Q: The target is a bacterial dihydroorotate dehydrogenase: MSVIYKICTASEWHEAERSGAYRGSAVDRKDGFIHFSTAEQAAETASKWFAGQHDLVLVAIDGDALGARLKWEPSRGGALFPHLYGELLLQAVLRVDPLPLDTAGRHIFPQAMA

The starting minibinder is: GSEEEERDRRRLRYLERALRPLQASLAQARRKLREAKAAGEDYRYYASQVKFLKPSIRRIRSLIAAIKRR

Backbone model:
Amino acid sequence: MSVIYKICTASEWHEAERSGAYRGSAVDRKDGFIHFSTAEQAAETASKWFAGQHDLVLVAIDGDALGARLKWEPSRGGALFPHLYGELLLQAVLRVDPLPLDTAGRHIFPQAMA
Amino acid sequence: GSEEEERDRRRLRYLERALRPLQASLAQARRKLREAKAAGEDYRYYASQVKFLKPSIRRIRSLIAAIKRR
């Protein structure tokens, strides 16, 4: 199982649970695909794009359930990142965890990331 | 069924699948919080889990109930 991650606000995720699918952040919609991270990429993503933000969640996703619409493409720094060309259906979601800040303003990740 | 009905069925399956593990996670987070405090260890992660899980469980129960009323 290839586990990938989305960082988003709790309110965005709550809306996805109400509507039945996650359609992406404003940036995702502008870019035309949903940005995910690997476990190894997630901390840098948090520090670059979410620094100091409260009320975030970390969504763990079964990448194998996403099919051909999941593509691994070069992004910041030239590394390959998982991009989903389509909506994230909730059936692919494995777990949702809070992503709180420590006293230094860095996000605390769960110990057991895939 | 219609696209809306199938979406609701997928939502319901997700919500019901998520509920009991979240309840178990809350119980575990409360135990870990208590243990960390007693040991003088950093408990902030477990406290954040409790703070997240309680309202999440309430919201999921409310959504399940709303779907079943339709």
């Amino acid at each position: 199982m290839s586990v990938i991650y989305k960082i988003c606000t709790a309110s965005e995720w709550h809306e996805a649970e109400r509507s039945g699918a996650y359609r992406g952040s404003a940036v995702d919609r502008k870019d035309g695909f949903i940005h995910f991270s690997t476990a190894e990429q997630a901390a840098e993503t948090a520090s670059k794009w979410f620094a100091g933000q409260h009320d975030l969640v970390l969504v763990a996703i079964d990448g194998d359930a996403l099919g051909a619409r999941l593509k691994w493409e070069p992004s910041r720094g030239g590394a390959l990142f998982p991009h989903l060309y389509g909506e994230l259906l909730l059936q692919a979601v494995l777990r949702v965890d809070p992503l709180p800040l420590d006293t230094a303003g860095r996000h605390i990740f769960p110990q057991a990331m895939a | 069924g219609s696209e809306e009905e199938e979406r609701d069925r997928r939502r319901l399956r997700y919500l019901e699948r998520a509920l009991r593990p979240l309840q178990a996670s809350l119980a575990q987070a409360r135990r870990k919080l208590r243990e960390a405090k007693a040991a003088g260890e950093d408990y902030r992660y477990y406290a954040s889990q409790v703070k997240f899980l309680k309202p999440s469980i309430r919201r999921i129960r409310s959504l399940i109930a709303a779907i079943k009323r339709r």

A: Every structure and change in binding discussed here comes from computation, and none has been measured.

Q: The first trial is S56Y, at a serine in the binder's second helix with no lasting target contact. Is the predicted result a better or a worse binder?

A: A far better one, and it becomes the working design. Y56 hydrogen-bonds to target E17 and rests against E17 and V96. Tyrosine probably bridges a gap that serine cannot, bringing both a polar tip and a hydrophobic ring.

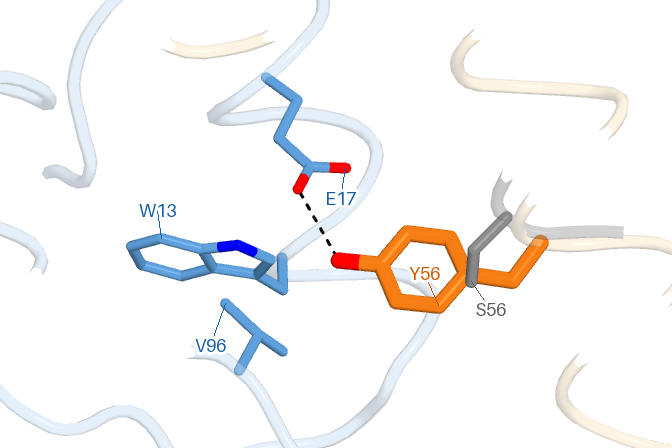
S56Y near target W13, E17 and V96, with the old side chain gray, the new one orange and target residues blue. The close-ups each come from a single predicted structure, whose polar contacts are dashed; only those that persist from model to model count as bonds in the text.

Q: In the first helix, binder Y14 hydrogen-bonds to target W13 and E17 and lies against E17, L90 and V93. Does Y14Q compromise predicted binding?

A: Yes, severely, so Y14 stays. The variant has no reliable placement on the target. Glutamine can hydrogen-bond, but probably cannot replace the ring's broad contact with L90 and V93.

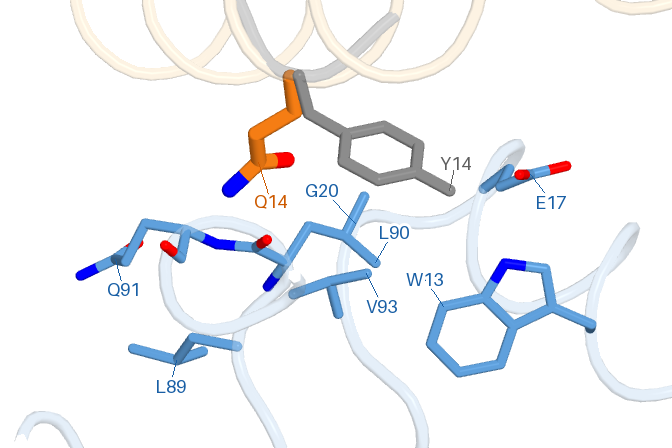
Y14Q, overlaid on the earlier pose, near target W13, E17, L90 and V93.

Q: Next come R10S, L22I and Y56I. Binder R10 grazes target Q91, L22 grazes V96, and Y56 holds E17 and V96. Is the association expected to weaken or strengthen?

A: It weakens greatly, with no dependable pose, and all three are dropped. Losing the ring and hydrogen bond at 56 is a plausible cause, though not an isolated one.

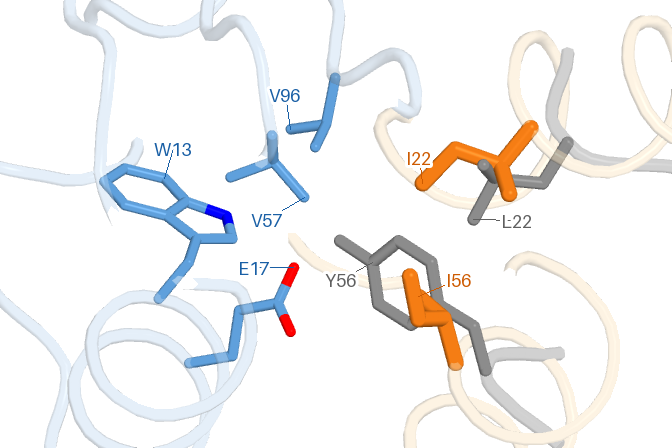
Y56I and L22I, overlaid on the earlier pose, near target W13, E17, V57 and V96.

Q: Binder R59 leans on target H14. Following R59Q, how does predicted binding compare with the working design?

A: It is far worse, so R59 remains. The complex is too uncertain to read, and that modest original contact does not explain so large a drop.

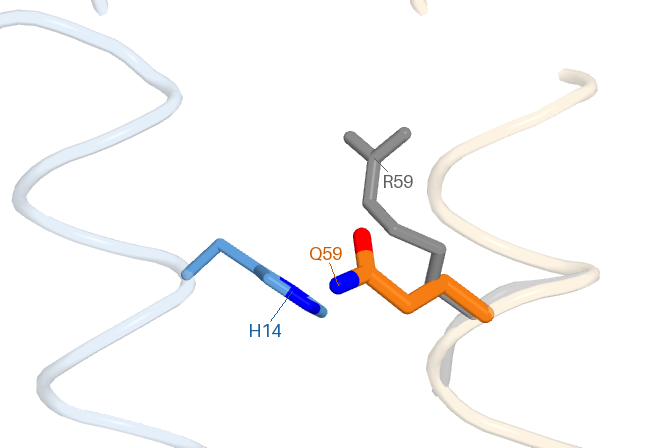
R59Q, overlaid on the earlier pose, beside target H14.

Q: Another trial pairs R59H, at that same contact, with A36S in a binder loop clear of the target. Is this neutral for modelled binding?

A: No, it is beneficial, and both carry forward. H59 stays against target H14 and adds a hydrogen bond to E17, while S36 makes no contact. The new bond may explain the gain, although the mutations are not tested separately.

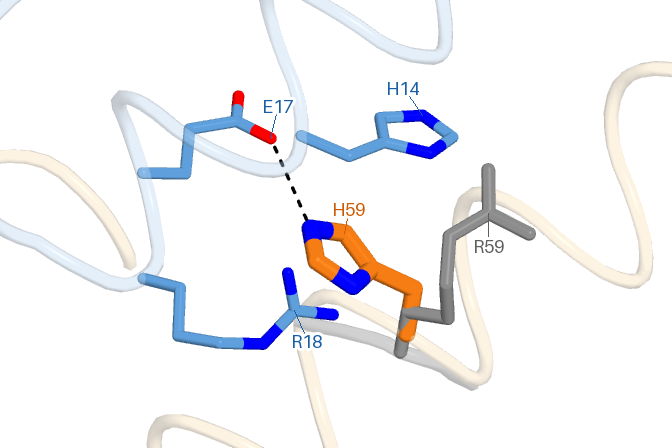
R59H near target H14, E17 and R18.

Q: Binder A18, R44 and R70 have no consistent contacts in the working design. Is it true that A18Q, R44I and R70K together give poorer predicted binding?

A: No, it is stronger, and all three are kept. Q18 brushes the target strand around L94 to V96, I44 brushes L101, T103 and I108, and K70 stays free. Binder S48 regains a contact with target P100, while F52 and L53 lose contacts. Such light changes leave the cause unclear.

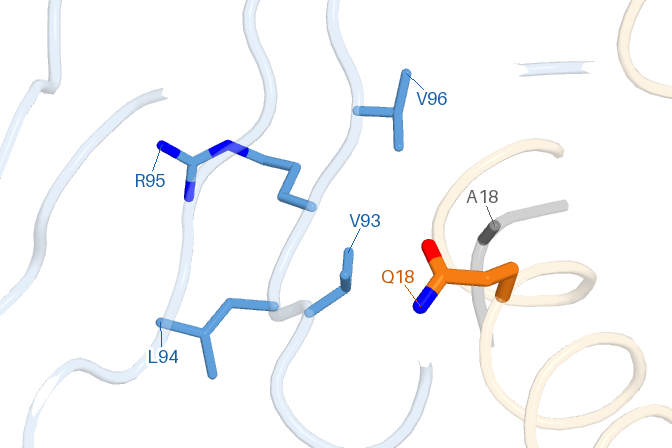
A18Q beside target V93, L94, R95 and V96.

Q: Binder R11 hydrogen-bonds to the backbone of target E17 and R18 and lies along R18 and G20, whereas L22 and I44 touch only lightly. Do R11Q, L22Y and I44M make a better or worse binder in the predictions?

A: A much worse one, and none is retained. Y22 gains contacts with target R95 and V96, and M44 with D102 and T103. Q11 keeps the backbone bonds but leaves R18, and binder Y14 loses its bond to W13. The new contacts may not compensate for a loosened first helix.

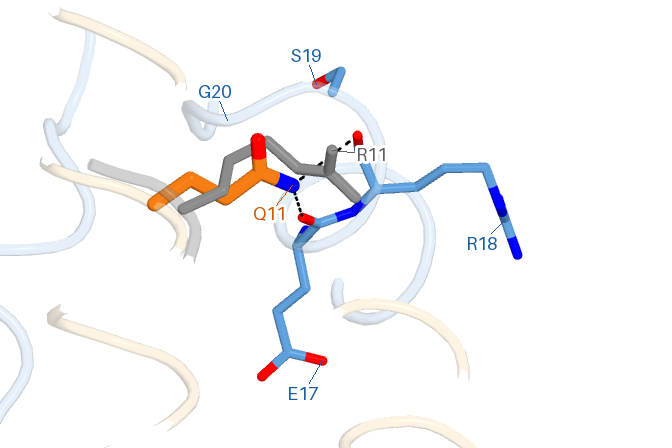
R11Q near target E17, R18, S19 and G20.

Q: Binder R10, L22 and I60 skim target Q91, V96 and E17, respectively. Do R10L, L22M and I60A compromise computed binding?

A: Yes, so they are discarded. L10 still skims Q91, but M22 and A60 lose touch with the target. These marginal contacts explain little, though alanine might weaken support between the binder's helices.

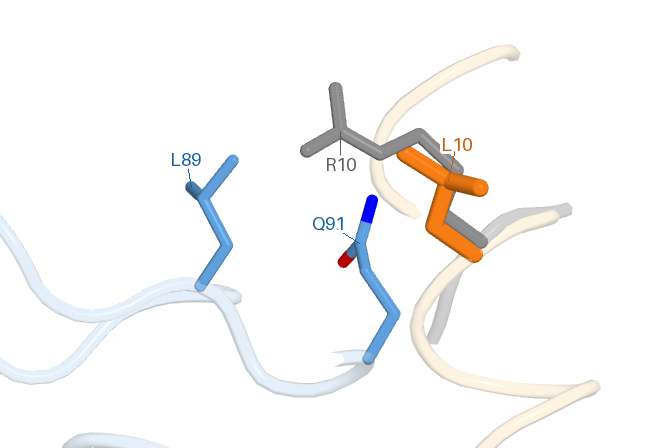
R10L beside target L89 and Q91.

Q: Consider R10L, R11Q and Y56E. Binder R10 grazes target Q91, R11 grips the E17 and R18 backbone, and Y56 now contacts H14, E17 and V96. Does the modelled association weaken or strengthen?

A: It weakens sharply, and the working design stands. Q11 again leaves target R18. E56 hydrogen-bonds to H14 but gives up V96 and sits near E17, where the two negative charges probably repel. Either mutation could contribute.

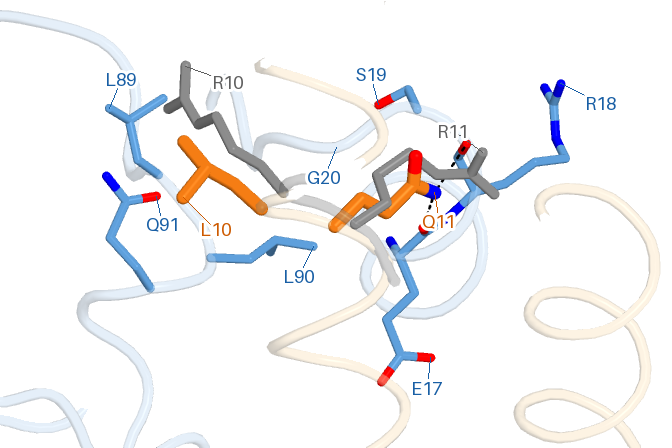
R11Q and R10L near target E17 to G20 and L89 to Q91.

Q: Binder Y45 covers target P100 and I108, and Y56 bonds to E17. After Y45N and Y56H, how does predicted binding compare?

A: It is comparable, and neither is adopted. N45 retains only I108, while H56 reproduces tyrosine's contacts with H14, E17 and V96, hydrogen bond included. A smaller polar ring seems able to do the same job.

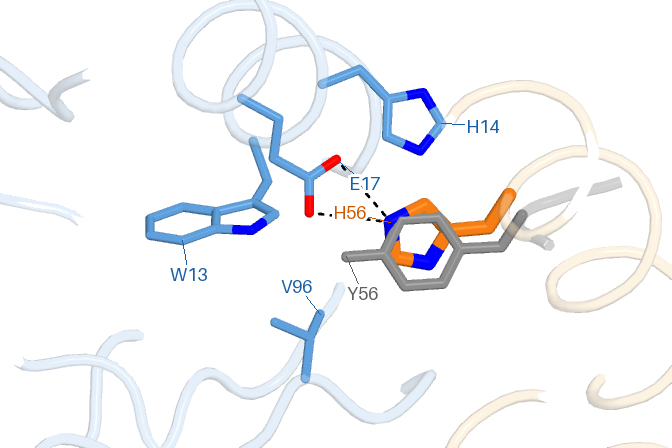
Y56H near target W13, H14, E17 and V96.

Q: R11A and Y56W alter the binder arginine holding the target backbone and the tyrosine on E17 and V96. Is the pair predicted to be neutral?

A: No, it is very detrimental and is set aside. W56 keeps the E17 bond and spreads onto target V57, D97 and P98, but A11 contacts nothing. Losing the arginine's grip probably matters, although tryptophan's bulk could too.

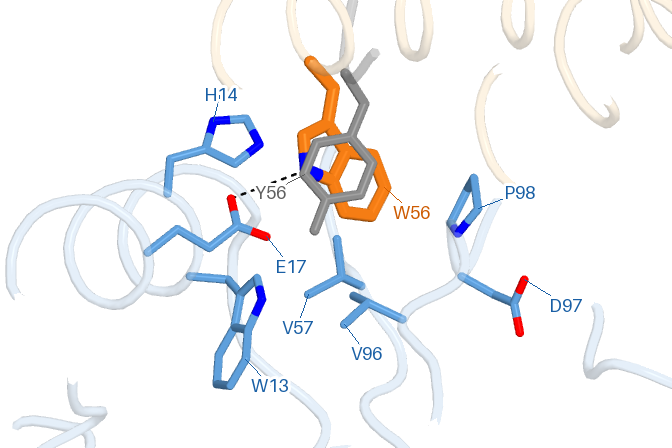
Y56W near target H14, E17, V57 and V96 to P98.

Q: Besides R11's backbone bonds, binder R17 bonds to the backbone of target V93, and Q49 brushes D97 and P98. Is it true that R11P, R17V and Q49T lower predicted binding?

A: Yes, so none carries forward. P11 only grazes target E17, V17 loses contact, and T49 brushes P98. Neither proline nor valine has a side chain that can donate the lost hydrogen bonds, and proline may also distort the helix.

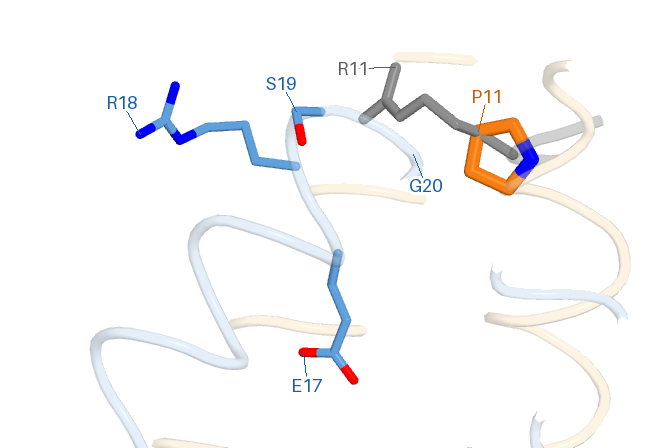
R11P near target E17, R18, S19 and G20.

Q: Binder R7 skims target S19, R11 holds the neighboring backbone, and L63 rests on E17 and R18. Are R7H, R11M and L63E expected to give a better or worse binder?

A: A far worse one, leaving the working design unchanged. H7 touches lightly, and E63 keeps only R18. M11 lies against target E17, G20 and L90 without hydrogen bonds, suggesting that a long hydrophobic chain cannot replace arginine, though the other mutations may share the blame.

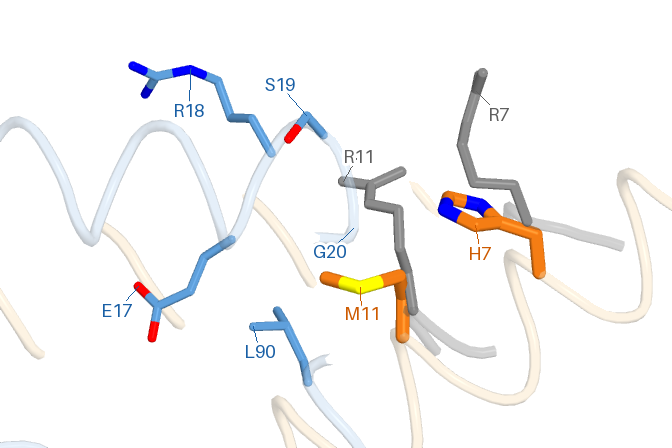
R11M and R7H near target E17 to G20 and L90.

Q: Binder G40 is in a loop without contacts, Q49 brushes target D97 and P98, and H59 touches H14 and bonds to E17. Do G40S, Q49S and H59Q compromise predicted binding?

A: No, they improve it and join the working design. S40 stays free, S49 grazes P98, and Q59 hydrogen-bonds to target H14. Binder E41 and I44 settle against I108, though E41 also nears the similarly charged D102. Glutamine at 59 fared badly earlier, so its value apparently depends on the surrounding sequence, and no single mutation earns the credit.

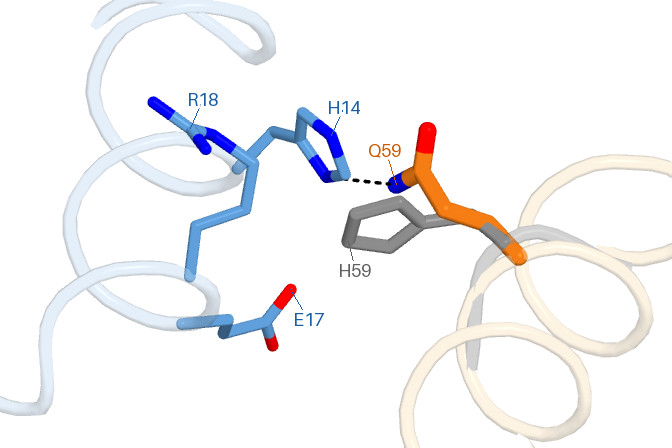
H59Q near target H14, E17 and R18.

Q: Binder F52 sits against target V57 and P98, and I60 skims E17. Do F52V and I60L weaken or strengthen the computed association?

A: They weaken it greatly, and both are dropped. L60 still skims E17, but V52 reaches only P98, and binder R11 and R17 each lose a contact. Valine is probably too short to cover this hydrophobic patch.

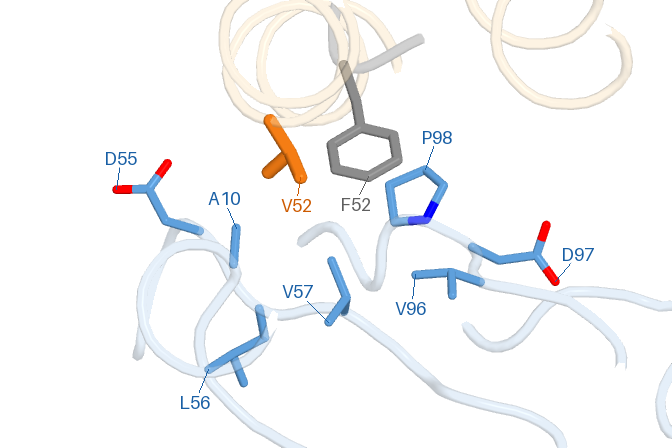
F52V near target A10, V57, V96 and P98.

Q: Binder R7 now bonds to the backbone of target S19, Y14 bonds to W13 and E17, and E41 lies by D102 and I108. Following R7K, Y14W and E41F, how does modelled binding compare?

A: It is worse, so none is kept. K7 loses contact, while F41 rests on D102 and I108. W14 trades its predecessor's bonds for ones to the backbone of target L90 and V93, which binder R17 no longer holds. The larger ring may displace that arginine.

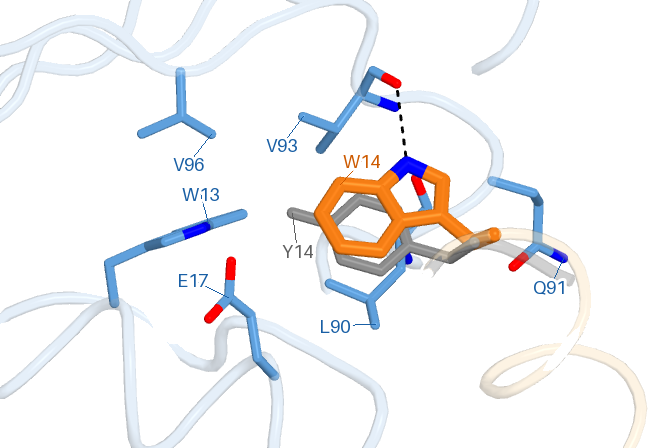
Y14W near target W13, E17, L90 and V93.

Q: Binder E5 has no target contact, E41 sits by D102 and I108, and S48 touches P100. Are E5Q, E41N and S48A neutral in the predictions?

A: Yes, roughly, and the working design stays. Q5 remains free, A48 keeps P100, and N41 keeps I108 without the charge conflict. That repulsion seems to cost little, and the hydroxyl at 48 looks dispensable.

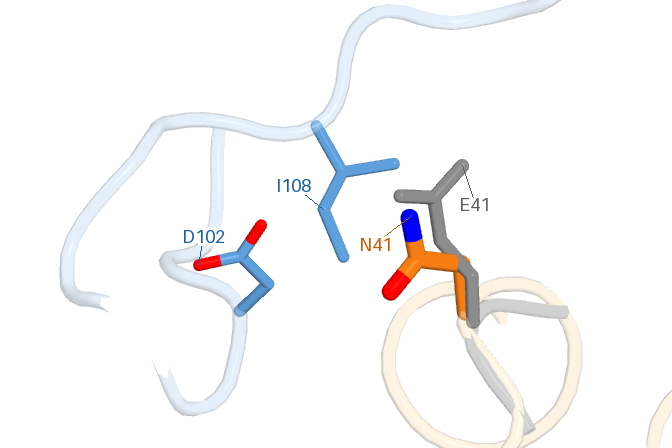
E41N beside target D102 and I108.

Q: Binder P21 has no regular contact, and E41 neighbors target D102 and I108. Is it true that P21I with E41N gives poorer predicted binding?

A: No, it is comparable, and the pair is not adopted. N41 again removes the repulsion and I21 meets target R95, but binder R17 loses its bond to the L90 backbone. These small changes may cancel.

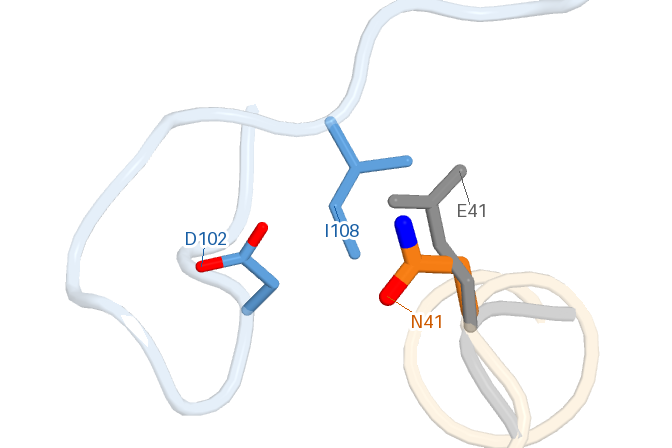
E41N near target D102 and I108.

Q: Which design is best overall?

A: The one carrying A18Q, A36S, G40S, R44I, Q49S, S56Y, R59Q and R70K. It is predicted to bind far better than the start, with a confidently modelled interface: GSEEEERDRRRLRYLERQLRPLQASLAQARRKLRESKAASEDYIYYASSVKFLKPYIRQIRSLIAAIKRK

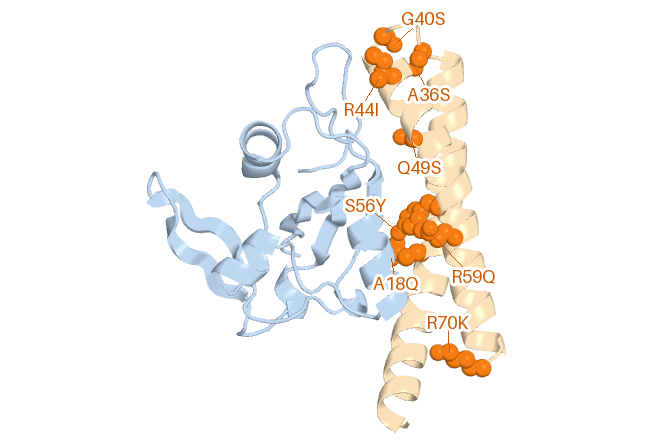
The final complex, with the target pale blue, the binder pale orange and side chains that differ from the start as orange spheres.

Q: What does this target want from a binder?

A: On the binder's first helix, the predictions favor tyrosine at 14, bonding to target W13 and E17 while covering L90 and V93. They also favor arginines at 11 and 17 to reach the target backbone, though these are only ever changed alongside other residues.

On the second helix, they favor a polar ring at 56, tyrosine or possibly histidine, spanning target E17 and V96, and a large hydrophobic residue at 52 against V57 and P98. Position 59 suits a hydrogen-bonding side chain beside H14, with the choice depending on context. Positions 41, 45 and 48 appear more tolerant.

The predictions argue against removing the rings at 14, 52 or 56, replacing R11, or placing a negative charge beside target E17. Extra contacts elsewhere do not make up for such losses in these trials.